Substitutions in a minibinder against a GH84 domain-containing protein

The target was a GH84 domain-containing protein from Euteleostomi.

Target sequence: MYAPKDELKHRLLWREPYTEHEAAQLASLIAAAREQGVELVFALSTGQDMVFSSASDRLLLQRKLRQVAAAGCSSFALLFDDIDPGLCQADRAVFPSLAQAQASVANEAYRALGQPPVFLFCPTEYCSALCSPSPSRSRYLLALGQELLPGIGIIWTGE

Starting minibinder sequence: GRSLSDGALRLRFVAFVDEESDEDFYRKVREHHEFFRRFAEELARENGLSVRMEEIPHPERGYVEIRLRFSDGRSRMRVEVYRR

Structure prediction before any mutation:
Amino acid sequence: MYAPKDELKHRLLWREPYTEHEAAQLASLIAAAREQGVELVFALSTGQDMVFSSASDRLLLQRKLRQVAAAGCSSFALLFDDIDPGLCQADRAVFPSLAQAQASVANEAYRALGQPPVFLFCPTEYCSALCSPSPSRSRYLLALGQELLPGIGIIWTGE
Amino acid sequence: GRSLSDGALRLRFVAFVDEESDEDFYRKVREHHEFFRRFAEELARENGLSVRMEEIPHPERGYVEIRLRFSDGRSRMRVEVYRR
């Protein structure tokens, strides 16, 4: 997976669009990866401050991803591996669980990009040690499996 | 809490393993196979179901698929193990 050198716009300033210069740099990296036969997966983390129910935040996420698509990228990942497990008050009013909030955002972004052939999702519970109480009993994973569109791949890093 | 009666489960896991040799890669595939078999069997048992498991290599695409189908006819788990 690829995260640009300017990590601020990947995590802390994820809402800010790339400048023309930054987009051109990204396009060059994507073209170079393609020439080498390497699949570049653009990864984006919304940090700990996304309001999943916010139409504005959802549109800003999609705008960033479309900018990256316009630069020639066809492979994407949304990373939710470094967030608090709770929902903010606004999101609790809309979503019954964190999994459903994350799936709602991911599904909408996936559709907005035209269902790209590679769209990955890093769950908050991405390995056995982080699953509560275990993978098979995780209400979070069960909800993801029932809500997330099947074209979206769930990143799993170990047993 | 949620259960499989609340809706069909469709989990597609993607795992990347960083192994230099084919032997080590296929050892990791077998480890994932055993882990997800146990995961799926426990989940099936908790919901009064059984699960069937199949391993399908995709050498031209660089991964091995582990396919798990639940006896409700609609729930499934798919694991794709890629060599990074």

All structures and outcomes described here were computed rather than measured, and real binding may differ.

Round 1 tested F13Y, and predicted affinity decreased sharply. F13, in the binder's first strand, had rested against the hydrophobic target residues I154 and W156. With tyrosine there, the binder could no longer be placed on the target with confidence. The two side chains differ only by a hydroxyl, so the likely problem was a polar group pushed into a greasy site that offered it neither room nor a hydrogen-bonding partner. The starting design remained the template for further substitutions.

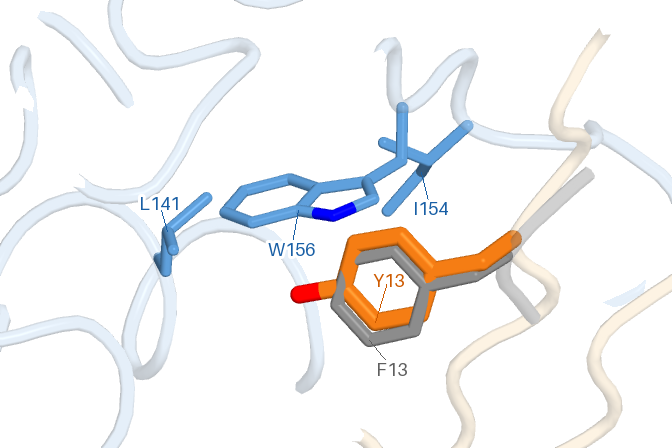
The F13Y site, with the old side chain in gray, the new one in orange, and target residues L141, I154 and W156 in blue. Only one of the repeated predictions is pictured each time, with dashes for its possible hydrogen bonds; the text goes by what most predictions agree on, which may be fewer bonds.

In round 2, R2T left predicted affinity about the same. The arginine, in the binder's N-terminal loop, had lain across target L142, A143 and Q146, with a hydrogen bond to Q146 and a salt bridge to E147. Threonine made no persistent contact at all. The arginine's interactions were apparently worth little on balance, as often happens when a long, flexible side chain must be ordered and partly desolvated to make them. The substitution was not kept.

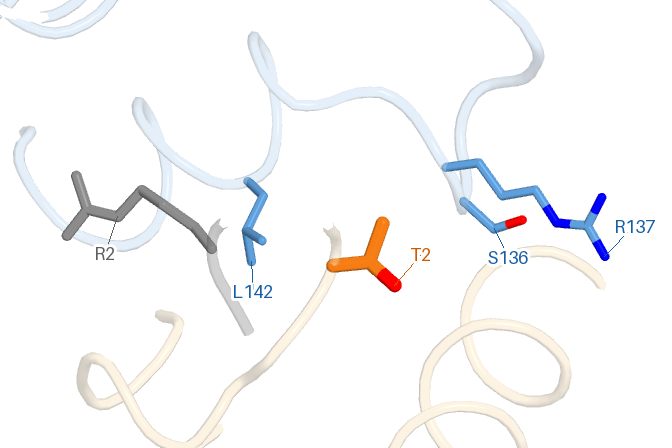
R2T beside target S136, R137 and L142, with the old binder superimposed on the new pose.

Round 3 combined D6H/R12S, which decreased predicted affinity. Loop position 6 only grazed target Q146, as either aspartate or histidine. R12, in the first strand, had hydrogen-bonded to the backbone of target G151, lain against G153 and paired its main chain with that of I154. Serine retained only the main-chain pairing. Elsewhere, binder R2 slipped off target L142 and A143, and binder G7 lost its backbone hydrogen bond to Q146. The shorter reach of serine was a plausible cause, although the two substitutions were not separated. Both were dropped.

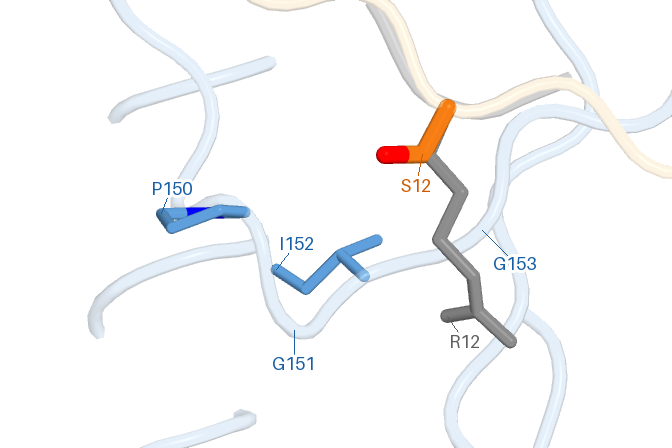
R12S with target residues P150, G151, I152 and G153.

With R12I in round 4, predicted affinity fell steeply, and the template stayed as it was. No reliable binding mode emerged, so there were no new contacts to examine. Isoleucine is normally comfortable in a strand, but its side chain cannot donate the hydrogen bond that arginine had given to the backbone of target G151. This suggested that suiting the strand was not enough at position 12.

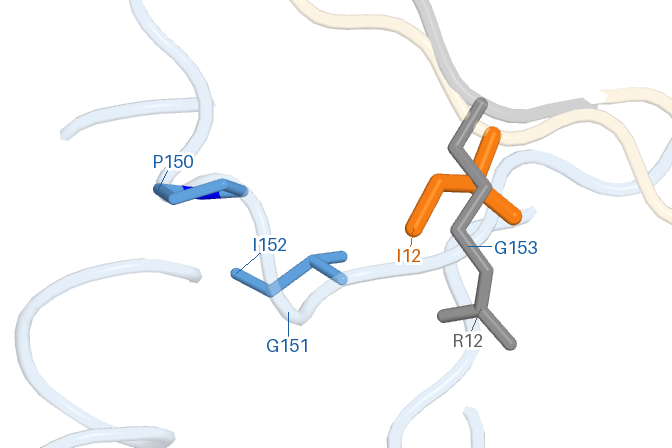
R12I alongside the target segment from P150 to G153.

Round 5 tried R12F and gave a large decrease in predicted affinity. Phenylalanine still covered target G153 and kept the main-chain pairing with I154, but the bond to G151 was gone. New contacts appeared from binder S5, V14 and L43 to target Q146, L120 and L142, respectively, while binder R2 left L142 and A143 and binder S3 lost its backbone bond to Q146. Serine, isoleucine and phenylalanine all lacked arginine's long polar reach, which pointed to the G151 hydrogen bond as the feature worth preserving. R12 stayed in the template.

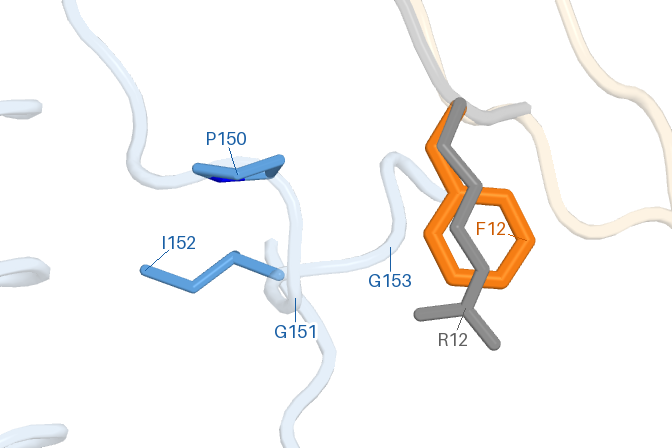
R12F and the neighbouring target residues P150, G151, I152 and G153.

The substitution in round 6 was L43N, and it decreased predicted affinity greatly. L43, in the binder's first helix, had only brushed target S136, yet the asparagine variant could not be docked convincingly. So slight a contact did not explain the result. One possibility is that leucine helped hold the helix against the rest of the binder, a job poorly suited to a polar residue with low helix propensity. Leucine was retained.

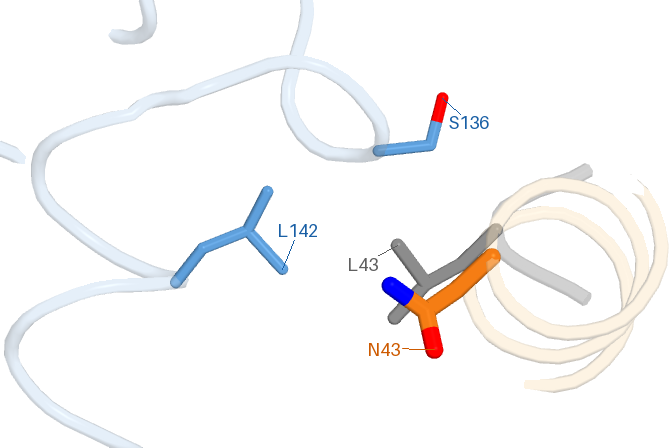
L43N shown with target S136 and L142.

Round 7 brought E31Q/F36Y, and predicted affinity went down. Both positions lay in the first helix, where residue 31 had no lasting contact with the target before or after. Residue 36 leaned on target W156 as either aromatic. Binder E42 gained packing against target S136, while the contacts from binder R2 to A143 and from binder G7 to Q146 were lost. An added hydroxyl near W156 may have been unwelcome, but the contacts did not settle this, and E31Q could have contributed. The pair was discarded.

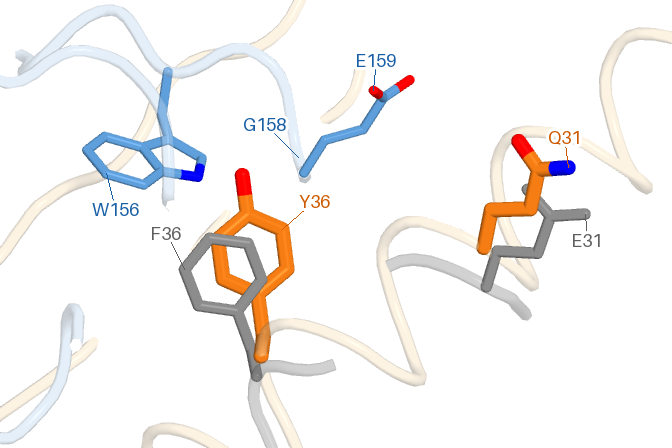
E31Q/F36Y with target residues W156, G158 and E159.

In round 8, E46D increased predicted affinity. This first-helix residue formed a salt bridge with target R137 both before and after, so the charge pairing survived the removal of a methylene. The gains were nearby, where binder F39 now met target L141 and binder L43 met target L142. The shorter acid may have let the helix settle closer to those leucines while still satisfying the arginine. The E46D design became the template.

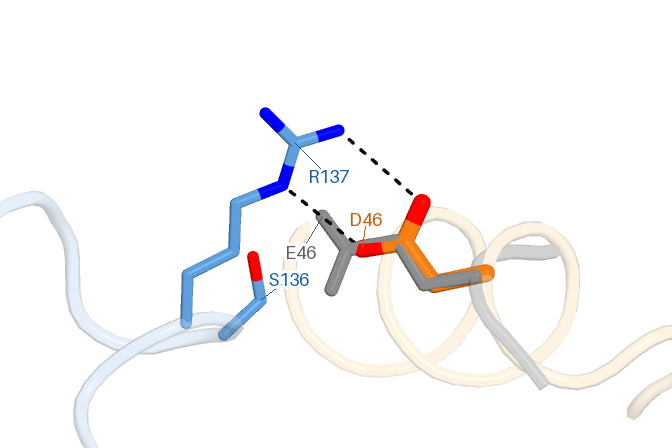
E46D next to target S136 and R137.

Round 9 introduced R10N, and predicted affinity rose. Position 10, in the first strand, made a main-chain hydrogen bond with target G145 whether it was arginine or asparagine, so the contacts offered no clear reason for the gain. They did suggest that this part of the strand was held through its backbone and had no need of a long, charged side chain. R10N joined E46D in the template.

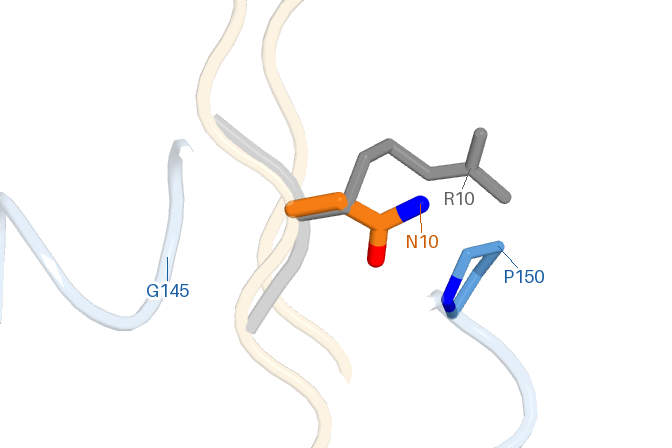
R10N with target residues G145 and P150.

R84L, in round 10, made no appreciable difference to predicted affinity. The binder's C-terminal residue did not engage the target steadily in either form, consistent with its tolerating a change from charged to hydrophobic. Binder R2 lost its contact with target L142 at no evident cost. The template was unchanged.

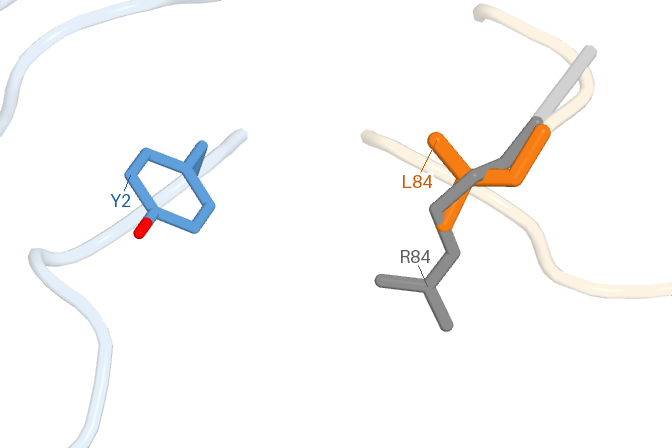
R84L shown with target residue Y2.

Round 11 paired G7H/F35E, and predicted affinity held roughly level. H7 kept the loop's backbone hydrogen bond to target Q146 and added packing against that residue. In the first helix, F35 had sat against target P135 and W156. Glutamate gave up P135, hydrogen-bonded to target S128, W156 and the backbone of E159, and lay against W156, G158 and E159, which put it near the like charge of E159. Binder R38 gained a salt bridge to E159 and binder L43 reached S136, while binder R2 stopped packing against L142 and Q146. The new polar bonds may only have repaid the costs of desolvation, repulsion and lost aromatic packing. Neither substitution was adopted.

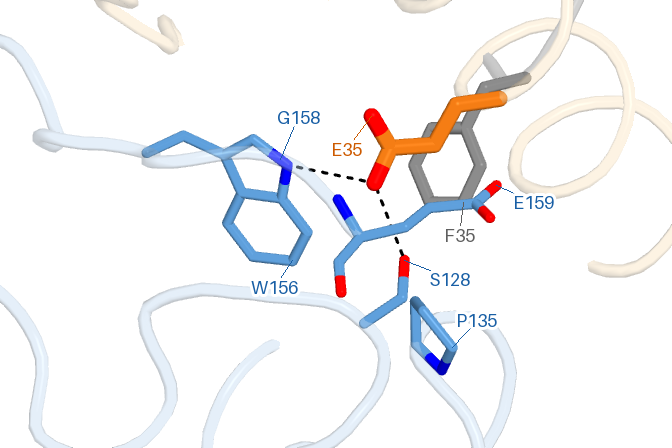
F35E among target residues S128, P135, W156, G158 and E159.

For N10F in round 12, predicted affinity was essentially unchanged. Phenylalanine preserved the main-chain bond to target G145 and laid its ring on P150, usually a favorable pairing. However, binder R2 came away from target L142 and A143, and binder G7 lost its bond to Q146. Either these changes cancelled or covering P150 was worth little. The template kept N10.

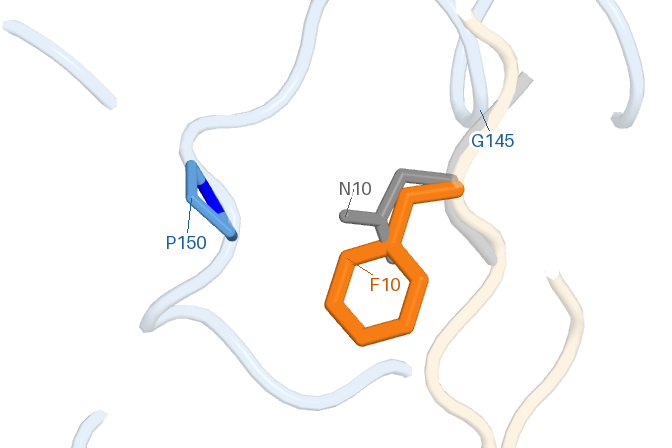
N10F beside target G145 and P150.

Round 13 tested F35E/R52T, with no clear shift in predicted affinity. Position 52, in the binder's second strand, made no regular target contact with either side chain. E35 again stayed against target W156 and exchanged the P135 contact for hydrogen bonds to S128 and W156. Since F35E had now been neutral alongside two different partners, position 35 appeared to accept either aromatic packing or suitably placed polar bonds. The pair was not carried forward.

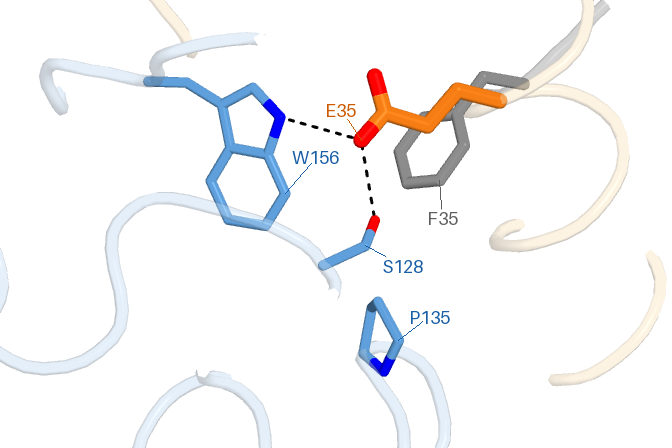
F35E with target S128, P135 and W156.

In round 14, N10T/F13M lowered predicted affinity. T10 kept the backbone bond to target G145 and touched P150, and M13 still contacted target I154 and W156. Binder R2 lost its contact with A143 and its hydrogen bond to Q146. Flexible methionine may have filled the site less well than a flat, rigid ring, in keeping with the earlier sensitivity of position 13. Position 10 had also influenced the prediction before, though, so neither substitution could be blamed alone. Both were set aside.

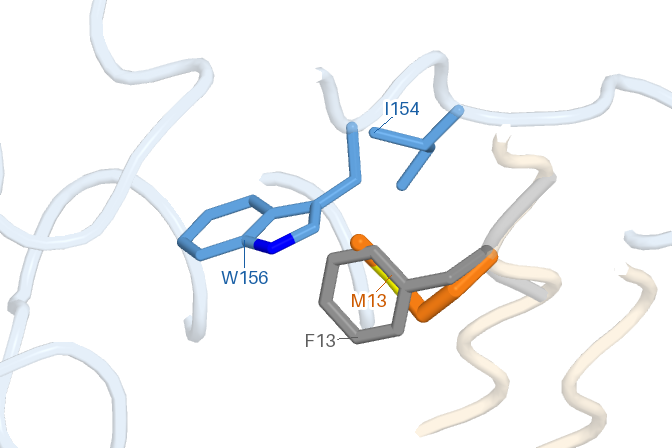
F13M against target residues I154 and W156.

Round 16's numbering aside, round 15 used V14I/F35P, and the decrease in predicted affinity was large. In the first strand, I14 did what valine had done, touching target G153 and pairing its backbone with I154 and W156. P35 kept contact with target P135 but lost W156. Binder F13 picked up target L141, while binder R2 let go of A143 and Q146. Proline was the likelier culprit, since it lacks the amide hydrogen used in helical bonding and gave up the tryptophan that both phenylalanine and glutamate had engaged. V14I was not tested alone, however, and neither entered the template.

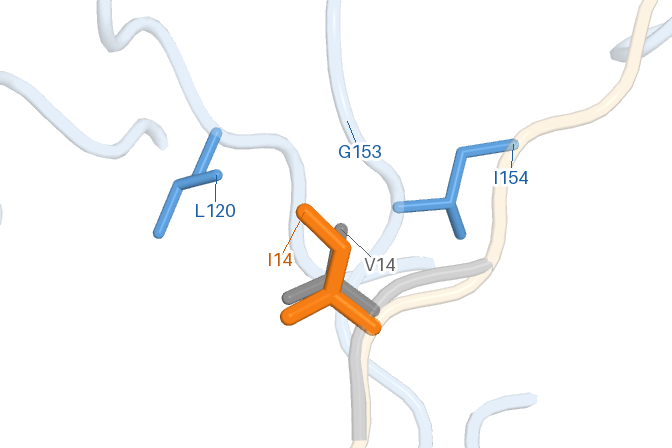
V14I with target residues L120, G153 and I154.

Round 16 made R2P/A15V, which increased predicted affinity. R2 had contacted target L142, A143 and Q146 and hydrogen-bonded to Q146, whereas proline nestled against R137, R139 and L142. In the first strand, A15 had scarcely reached target W156, and valine now packed against it. Proline may have stiffened the N-terminal loop in a useful position, and valine both favors strands and offers the tryptophan more nonpolar surface. Their separate contributions were unknown, and both were kept.

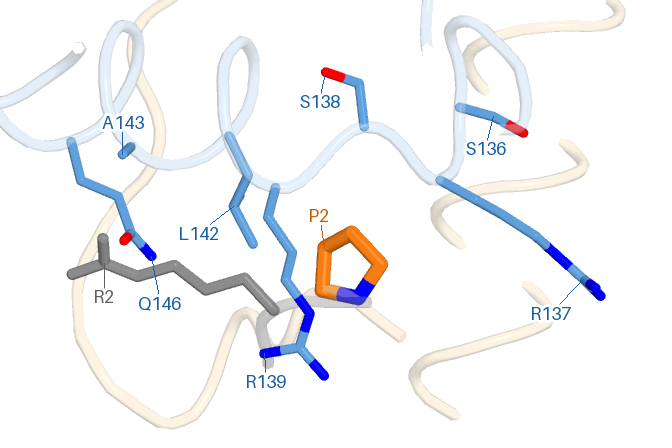
R2P with target residues S136 to R139, L142, A143 and Q146.

The best design overall was this one, carrying R2P/R10N/A15V/E46D. Its predicted affinity was far higher than that of the starting design, and its interface was modelled with confidence.

Final sequence: GPSLSDGALNLRFVVFVDEESDEDFYRKVREHHEFFRRFAEELARDNGLSVRMEEIPHPERGYVEIRLRFSDGRSRMRVEVYRR

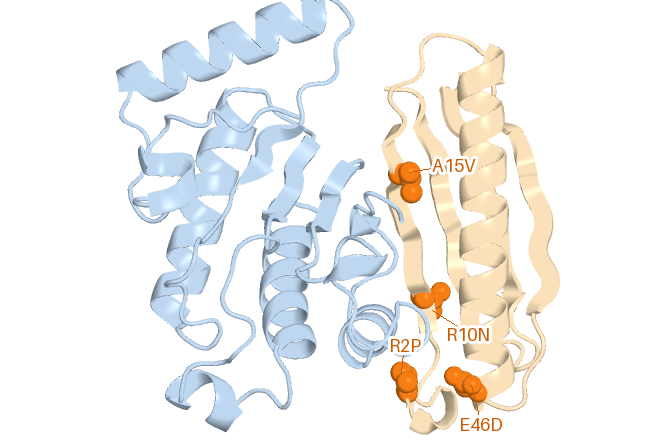
The whole final complex, with the target in pale blue, the binder in pale orange and the R2P/R10N/A15V/E46D side chains as orange spheres.

Taken together, the predictions favored a binder whose first strand paired its backbone with target G145, I154 and W156, through positions 10, 12 and 14, and which surrounded W156 with nonpolar side chains. Along that strand they preferred asparagine at 10, arginine at 12 to reach the target G151 backbone, and phenylalanine at 13, with valines at 14 and 15 in the best design. From the first helix, F35 and F36 met target W156, although glutamate seemed tolerable at 35, and F39 covered target P135, S136 and L141. Leucine was preferred to asparagine at 43, and aspartate to glutamate at 46, opposite target R137. The N-terminal loop did not need arginine at 2, and carried proline there in the best design.

The predictions argued most clearly against a hydroxyl on the ring at 13, a hydrophobic replacement for R12 and asparagine at 43. On the weaker evidence of paired substitutions, they also discouraged serine at 12, methionine at 13, proline at 35 and tyrosine at 36. Extra contacts around target P150 or E159 brought no evident gain in predicted affinity.